# Reshaping a nanobody against a DUF2293 protein

A phenylalanine sits on a helix of the target, a DUF2293 domain-containing protein from Pseudomonadota, offering an oily ring within a site rich in acidic side chains. Our binder is a nanobody modeled against this surface. All structures and outcomes here are computed, and none has been checked by experiment.

Target sequence: MNRRDAVAAALAQLAPRLPDFETEAVIDRALASPGLRNARPDNAAWLALVAYARHVFTEYDTLLDEGYDRDSARHFVLDDLNAVLAEWGSRRRVSEEESAPEESAQEDEAP

Starting nanobody: QLQLQESGPGLVKPSETLSLTCTVSGGSVLSENNFWGWIRQPPGKGLEWIGHIFHDGRTFYNPSLENRVTISVDTSKNQFSLKLSSVTAADTAVYYCARRSKSRRGGRFTLSTYRGQGTLVTVSS

Backbone model:
């Protein structure tokens, strides 16, 4: 199974109701993003899904433009992000601890 | 038209309670689909939200501050307030009151924010 197919399979399990347009966008992010393209496909799928939802379906980027630091912006949009994930059929949620990962400090979540 | 004005002491001693009031003019604290909140910016750092109160009395507090924060509304004065207990030097910041509105369009959350001018509160002996 090639990497694209592995990511797509993981994503189908993670978010069964993700629309086709968003599915392709999440897969593209998982394959191209510097922090994700060498990760395990299931981890890359999850992290790409979360980043896509946060940037596209919440006001995360607007808060950053207003001067919020990343931790504050992530905390502010956490419930919104989880609502989007739930609508896409995800049983997995982003937690408070996941919303502030220190080990990913150099990762730029903006595409 | 909408105006938000912070008021309260600029100097607070460690271990005491920081208390601020936001006076709202050009709008009502009871307006639907709005929530009222407090934001702070410590010196040299980014903005940190403190918490919000919704028109129906529900509150949302930043988890890092939750056990020290109380936000309340005084509808007779069209004001809302912040109390932050047990302050330390780490609580020194510019404090802003804000009106925020959240809605959804096409599945996307949309946030409008109107922020006051801010007031510096220094925590010092």
């Amino acid at each position: 199974m090639n990497r694209r197919d592995a990511v797509a399979a993981a994503l189908a399990q993670l978010a069964p109701r993700l629309p086709d347009f968003e599915t392709e966008a999440v897969i593209d992010r998982a394959l191209a993003s510097p922090g994700l393209r060498n990760a395990r496909p299931d981890n890359a799928a999850w992290l790409a899904l979360v980043a896509y939802a946060r940037h596209v379906f919440t006001e995360y980027d607007t808060l950053l433009d207003e001067g919020y630091d990343r931790d504050s912006a992530r905390h502010f949009v956490l419930d919104d992000l989880n609502a989007v994930l739930a609508e896409w059929g995800s049983r997995r949620r982003v937690s408070e601890e996941e919303s502030a990962p220190e080990e990913s400090a150099q990762e730029d979540e903006a595409p | 038209q909408l105006q938000l004005q912070e008021s309260g002491p600029g100097l607070v001693k460690p271990s005491e309670t920081l208390s601020l009031t936001c006076t709202v003019s050009g709008g009502s604290v009871l307006s639907e689909n709005n929530f009222w909140g407090w934001i702070r910016q410590p010196p040299g750092k980014g903005l940190e939200w403190i918490g919000h109160i919704f028109h129906d009395g529900r509150t949302f507090y930043n988890p890092s501050l939750e056990n020290r924060v109380t936000i309340s509304v005084d509808t007779s004065k069209n004001q809302f307030s912040l109390k932050l207990s047990s302050v330390t030097a780490a609580d020194t910041a510019v404090y802003y009151c804000a009106r925020r509105s959240k809605s959804r369009r096409g599945g996307r959350f949309t946030l409008s924010t109107y922020r006051g001018q801010g007031t510096l509160v220094t925590v010092s002996s």

Numbering runs sequentially along each chain, not by an antibody scheme. The ring is target Phe76, surrounded at the start by binder Phe35, Trp49, His52, Arg100 and Leu111. The nanobody's third binding loop, CDR3, also reaches target Phe57, Glu59, Asp80 and Glu87.

Every replacement is in the binder. Each mutant is built from and compared with the reference, the best design so far.

## Gly107Ile and Thr113Arg

Problem: What do Gly107Ile and Thr113Arg do in CDR3?

Solution: The mutant ranks far lower. Binder Gly107 only grazes target Phe57 and Val84, and Thr113 grazes target Glu66. With the larger side chains there is no reliable pose, and those faint contacts do not explain why.

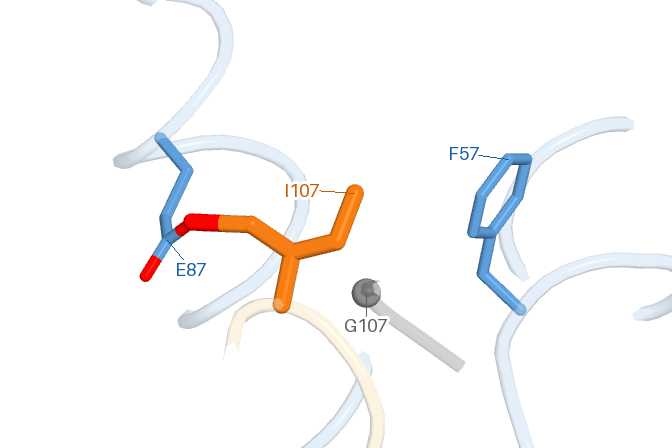
Gly107Ile near target Phe57 and Glu87, with the old residue gray, the new one orange and target residues blue. Each close-up shows one of several predicted models, with close polar atoms joined by dashes; the text counts only contacts that most of the models share.

## His52Tyr and Phe109Tyr

Problem: How does the binder take two tyrosines, His52Tyr and Phe109Tyr?

Solution: Predicted affinity decreases sharply. In the reference, CDR2's His52 rests on target Phe76, while CDR3's Phe109 lies against target Asp80, Ala83 and Val84 and shares a backbone hydrogen bond with Phe57. The mutant cannot be placed with confidence; either tyrosine may be too long for its spot.

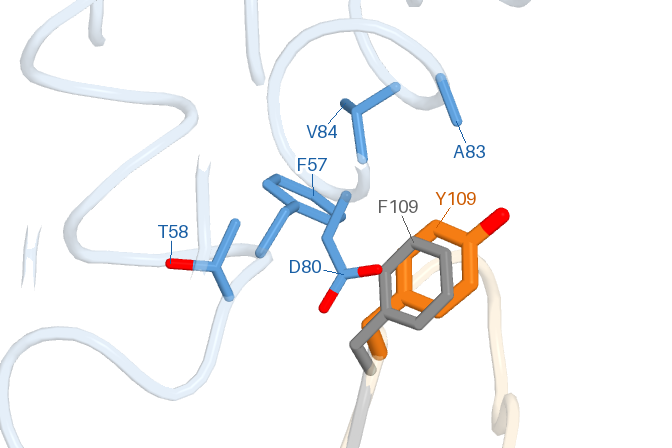
Phe109Tyr beside target Phe57, Asp80, Ala83 and Val84.

## His52Met and Arg100His

Problem: What follows from His52Met in CDR2 and Arg100His in CDR3?

Solution: The pair is predicted to improve binding and becomes the reference. Both positions still touch target Phe76, and binder Phe109 gains contact with target Glu59. Position 100 loses its hydrogen bond to target Tyr68, binder Arg108 its bonds to target Val56 and Glu59, and binder Leu47 its packing against target Gly67. A better fit around the ring may outweigh these losses, though neither replacement can be credited alone.

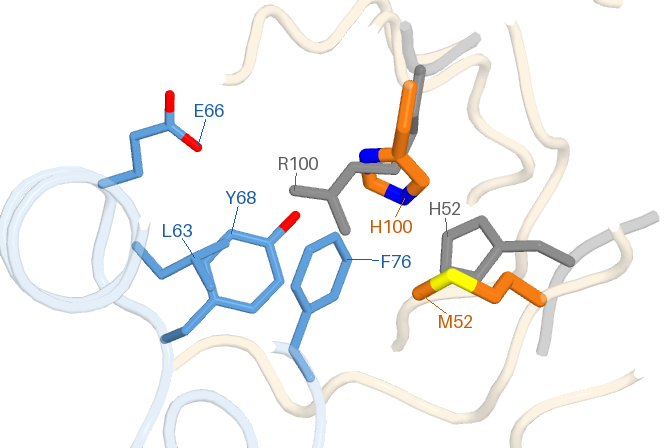
Arg100His and His52Met with target Leu63, Glu66, Tyr68 and Phe76.

## His100Trp and Phe109Arg

Problem: Where do His100Trp and Phe109Arg leave the design?

Solution: It is much less likely to bind, by the model. Binder His100 meets target Phe76 and Phe109 meets target Glu59, Asp80 and Val84, but the mutant has no dependable pose. Tryptophan may crowd the ring, or arginine may suit nonpolar Val84 poorly despite the nearby acids.

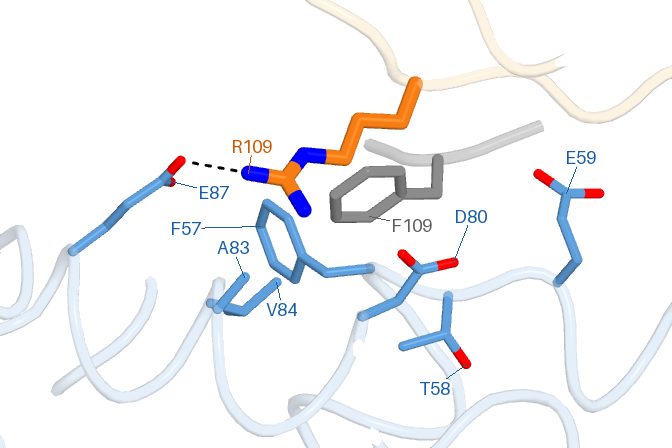
Phe109Arg among target Phe57, Glu59, Asp80 and Val84.

## Phe60Thr and Phe109His

Problem: What happens when Phe60Thr and Phe109His make two phenylalanines polar?

Solution: The result is far inferior by the score. CDR2's Phe60 normally covers target His75 and Phe76, and binder Phe109 reaches target Val84. The new arrangement is uncertain, but losing hydrophobic surface at both patches is a plausible cause.

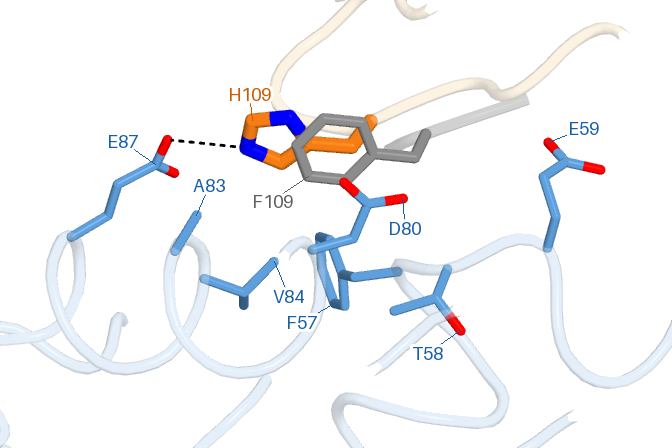
Phe109His with target Phe57, Glu59, Asp80 and Val84.

## His100Phe and Thr110Lys

Problem: How do His100Phe and Thr110Lys fare in CDR3?

Solution: They are predicted to impair binding severely. Binder His100 lies against target Phe76 and Thr110 brushes target Glu59, so a phenyl ring and a positive charge look complementary. Yet no convincing complex emerges, and the old contacts leave the cause open.

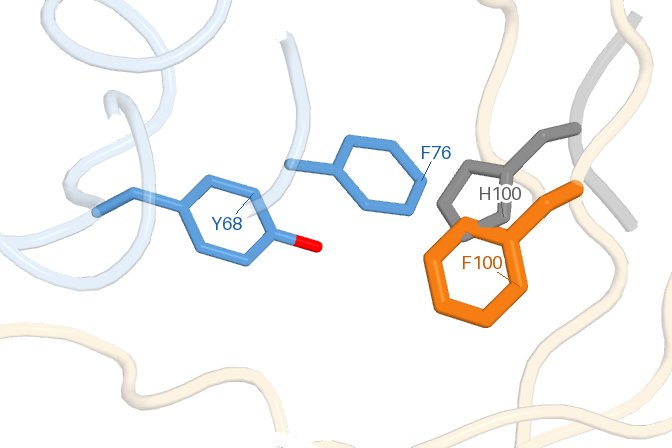
His100Phe next to target Tyr68 and Phe76.

## Gly107Asn and Leu111Ile

Problem: What is the effect of Gly107Asn together with Leu111Ile?

Solution: This mutant ranks much lower. Binder Gly107 skims target Phe57, and Leu111 nestles against target Glu59, Leu63 and Phe76; the mutant's contacts are unresolved. The loop may need glycine's backbone freedom, but the pair cannot tell us which replacement is responsible.

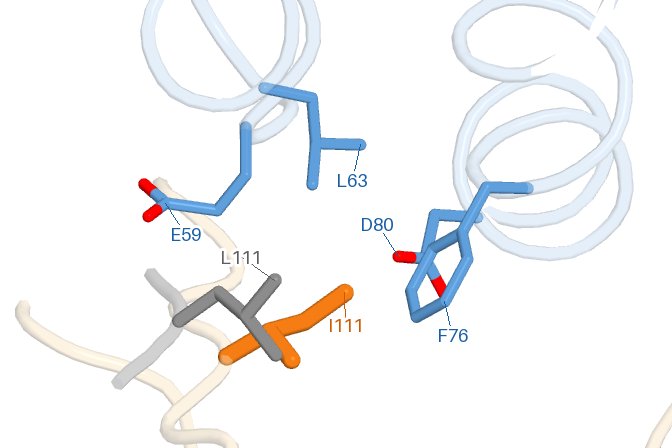
Leu111Ile with target Glu59, Leu63, Phe76 and Asp80.

## Phe60Tyr and Phe109Pro

Problem: How does the design respond to Phe60Tyr and Phe109Pro?

Solution: Predicted affinity falls steeply, and the model settles on no trustworthy pose. Tyrosine adds a hydroxyl to the ring that met target His75 and Phe76. Proline removes the aromatic ring at 109 and constrains the backbone, which may disturb its hydrogen bond with target Phe57.

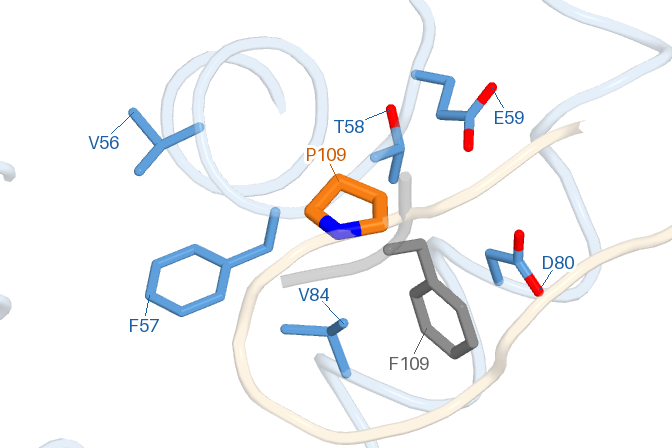
Phe109Pro near target Phe57, Glu59, Asp80 and Val84.

## Met52His and Arg104Tyr

Problem: What comes of Met52His, which restores the starting residue, alongside Arg104Tyr in CDR3?

Solution: The mutant ranks higher, and both replacements carry forward. Contact loosens at both positions: His52 only brushes target Phe76, and Tyr104 grazes target Glu87, where arginine made a salt bridge.

Elsewhere, binder Leu47 regains its packing against target Gly67, Arg108 regains its bond to the target Val56 backbone, and Pro63 meets target Glu96. Binder Phe109 and Leu111 lose touch with target Glu59 and Leu63, respectively. The gain may come from this broader resettling.

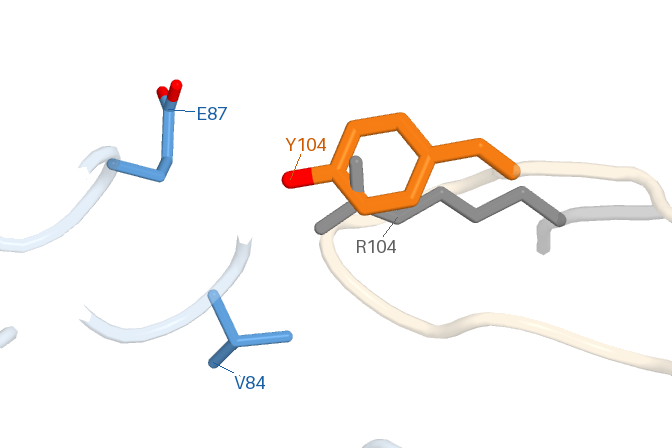
Arg104Tyr beside target Val84 and Glu87.

## His52Asn and Lys102His

Problem: What do His52Asn in CDR2 and Lys102His in CDR3 change?

Solution: Binding becomes far less likely, by the model, with no reliable pose to inspect. Binder His52 has little contact with target Phe76 to lose, but Lys102 makes a salt bridge with target Asp80. Histidine, shorter and mostly neutral, probably cannot keep that pairing.

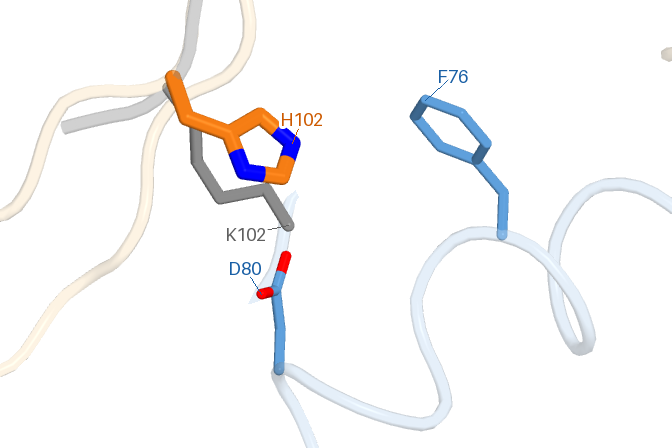
Lys102His with target Phe76 and Asp80.

## Tyr104Arg and Phe109Pro

Problem: How does Tyr104Arg combine with Phe109Pro?

Solution: By the score, the combination is greatly inferior. The restored arginine only grazes target Glu87, as tyrosine did. Proline loses the backbone bond to target Phe57 and the packing against Asp80, Ala83 and Val84, making it the likelier cause. Binder Trp49 and Lys102 also stop packing against target Ser72 and Asp80, respectively.

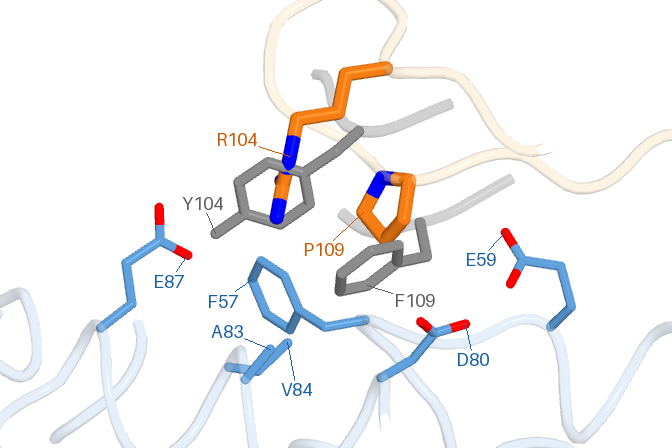
Phe109Pro and Tyr104Arg with target Phe57, Asp80, Val84 and Glu87.

## Leu111Ile

Problem: What does Leu111Ile do by itself?

Solution: Predicted affinity increases, giving a new reference. Like leucine, Ile111 rests against target Glu59 and Phe76 and hydrogen-bonds to Glu59 through its backbone, so the contacts do not explain the gain. Branching closer to the backbone may steady the loop. The earlier drop with Gly107Asn now points toward the asparagine, although that reference was different.

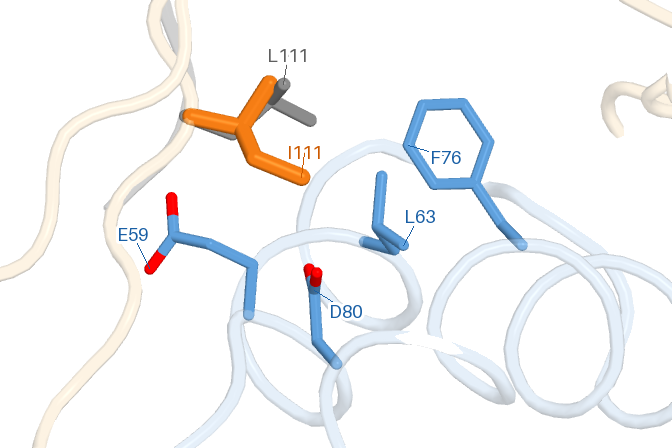
Leu111Ile among target Glu59, Leu63, Phe76 and Asp80.

## Lys102His

Problem: How does Lys102His fare alone?

Solution: It is predicted to impair binding greatly. His102 still touches target Asp80, but a hydrogen bond takes the place of the salt bridge. Binder Trp49 also loses packing against target Ser72, and Ile111 its backbone bond to target Glu59. Lysine's charge and reach appear to matter here.

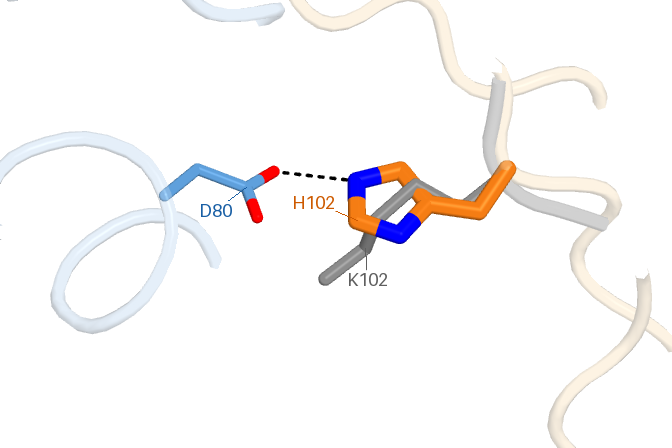
Lys102His beside target Asp80.

## Phe109Leu

Problem: What happens when Phe109Leu swaps the ring for an aliphatic side chain?

Solution: The mutant ranks far below the reference. Leu109 keeps contact with target Asp80 but loses Ala83, Val84 and the backbone bond to Phe57, and binder Lys102 no longer packs against target Asp80. Being hydrophobic seems insufficient without the ring's size and shape.

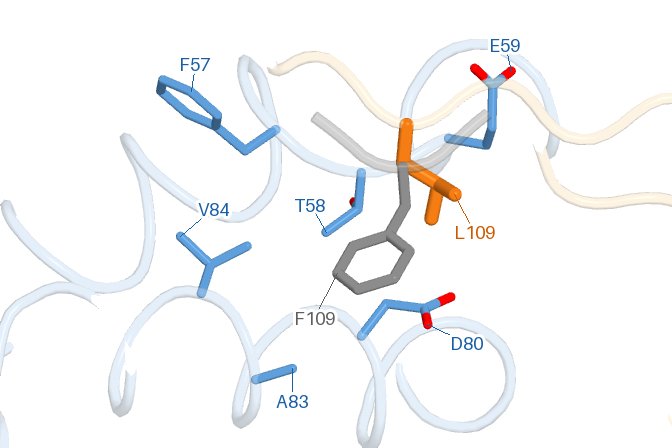
Phe109Leu with target Phe57, Asp80, Ala83 and Val84.

## Arg108Val and Phe109Asn

Problem: What results from the adjacent replacements Arg108Val and Phe109Asn?

Solution: There is a large decrease in predicted affinity. Val108 leans on target Phe57 as arginine did, but Asn109 merely skims target Phe57 and Glu59, abandoning Asp80, Ala83 and Val84. Binder Trp49, Lys102 and Ile111 lose contacts too. Small, polar asparagine probably cannot fill the ring's place.

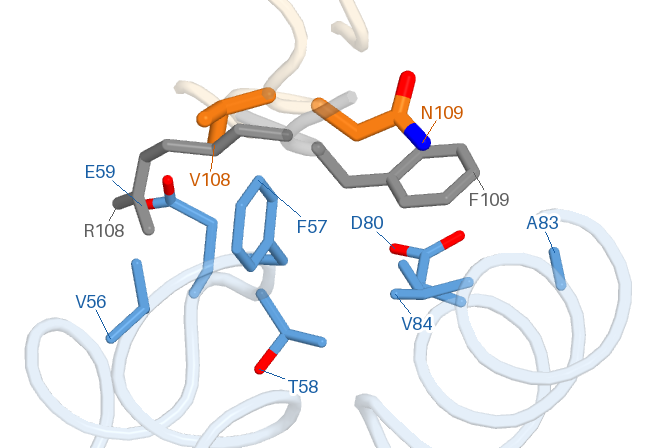
Phe109Asn and Arg108Val near target Val56, Phe57, Glu59 and Asp80.

## Phe109Ile

Problem: Where does Phe109Ile rank?

Solution: It ranks lower, though the drop is less severe than with leucine. Ile109 holds target Asp80 and the backbone bond to Phe57 but misses Ala83 and Val84, and binder Lys102 again loses its packing against target Asp80. The surviving backbone bond may soften the loss.

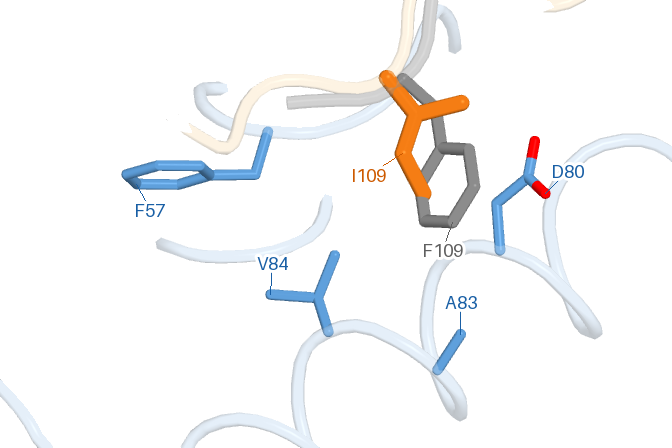
Phe109Ile beside target Phe57, Asp80, Ala83 and Val84.

## Tyr104Asn and Gly107Val

Problem: What do Tyr104Asn and Gly107Val bring to CDR3?

Solution: The model finds this mutant much less likely to bind. Val107 presses against target Phe57, Val84 and Glu87, where glycine made little contact. However, Asn104 gives up tyrosine's light touch on target Glu87, and binder Ile111 loses its backbone bond to target Glu59. The added bulk may shift the loop, though the two effects cannot be separated.

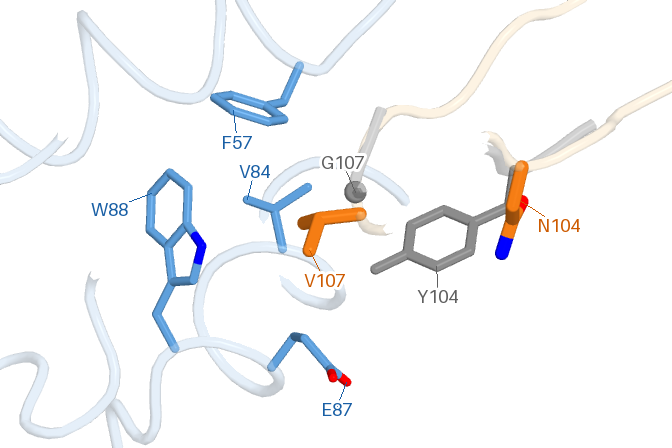
Gly107Val and Tyr104Asn with target Phe57, Val84, Glu87 and Trp88.

## Lys102His and Phe109Lys

Problem: What if Lys102His and Phe109Lys move the positive charge along the loop?

Solution: The mutant is far inferior by the score and has no credible pose. Both original residues contact target Asp80. A lysine at 109 apparently cannot make up for removing both the original salt-bridge partner and the ring.

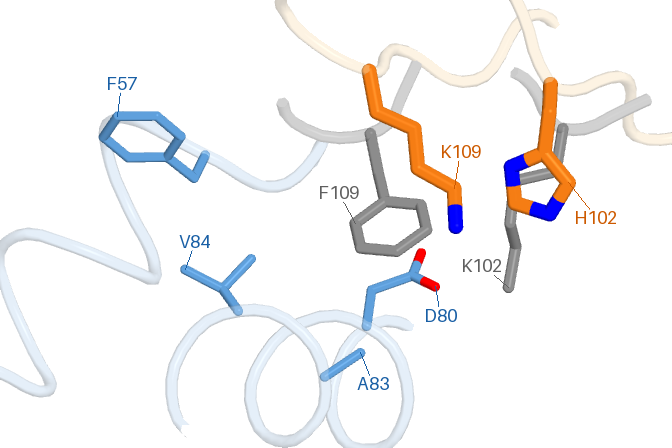
Phe109Lys and Lys102His with target Phe57, Asp80, Ala83 and Val84.

## The final design: Arg100His, Arg104Tyr and Leu111Ile

The best design is the reference established by the lone Leu111Ile replacement. It ranks far higher than the start, and its interface is predicted with confidence.

Final nanobody: QLQLQESGPGLVKPSETLSLTCTVSGGSVLSENNFWGWIRQPPGKGLEWIGHIFHDGRTFYNPSLENRVTISVDTSKNQFSLKLSSVTAADTAVYYCARHSKSYRGGRFTISTYRGQGTLVTVSS

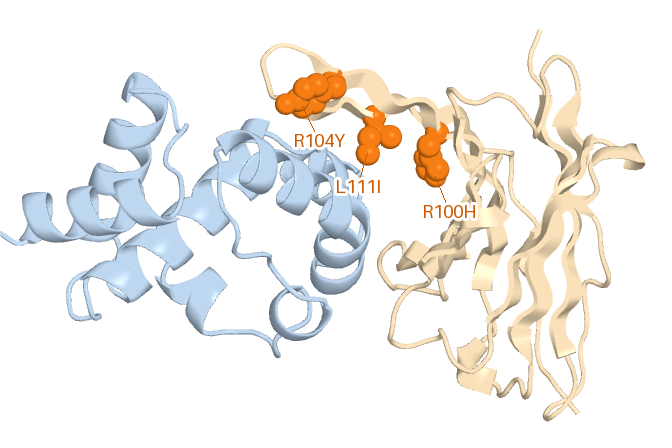
The whole final complex, with the target pale blue, the binder pale orange and side chains that differ from the start as orange spheres.

## What this target wants

The predictions favor aromatic and hydrophobic side chains around target Phe76, supplied by binder Phe35, Trp49, His100 and Ile111, with isoleucine preferred to leucine in the final setting. Nearby, framework residues Ile39, Leu47 and Trp49 cover target Tyr68, though these positions were never varied.

In CDR3, the clearest predicted needs are phenylalanine at 109, spanning target Asp80, Ala83 and Val84 while its backbone bonds to Phe57, and positively charged lysine at 102, paired with target Asp80. The starting salt bridges to target Glu59 and Glu87 appear dispensable.

By the model, the things to avoid are aliphatic substitutes at binder 109 and histidine at 102. Polar residues or proline at 109, larger rings at 100 and anything bulkier than glycine at 107 also look unfavorable, although that evidence comes only from paired replacements.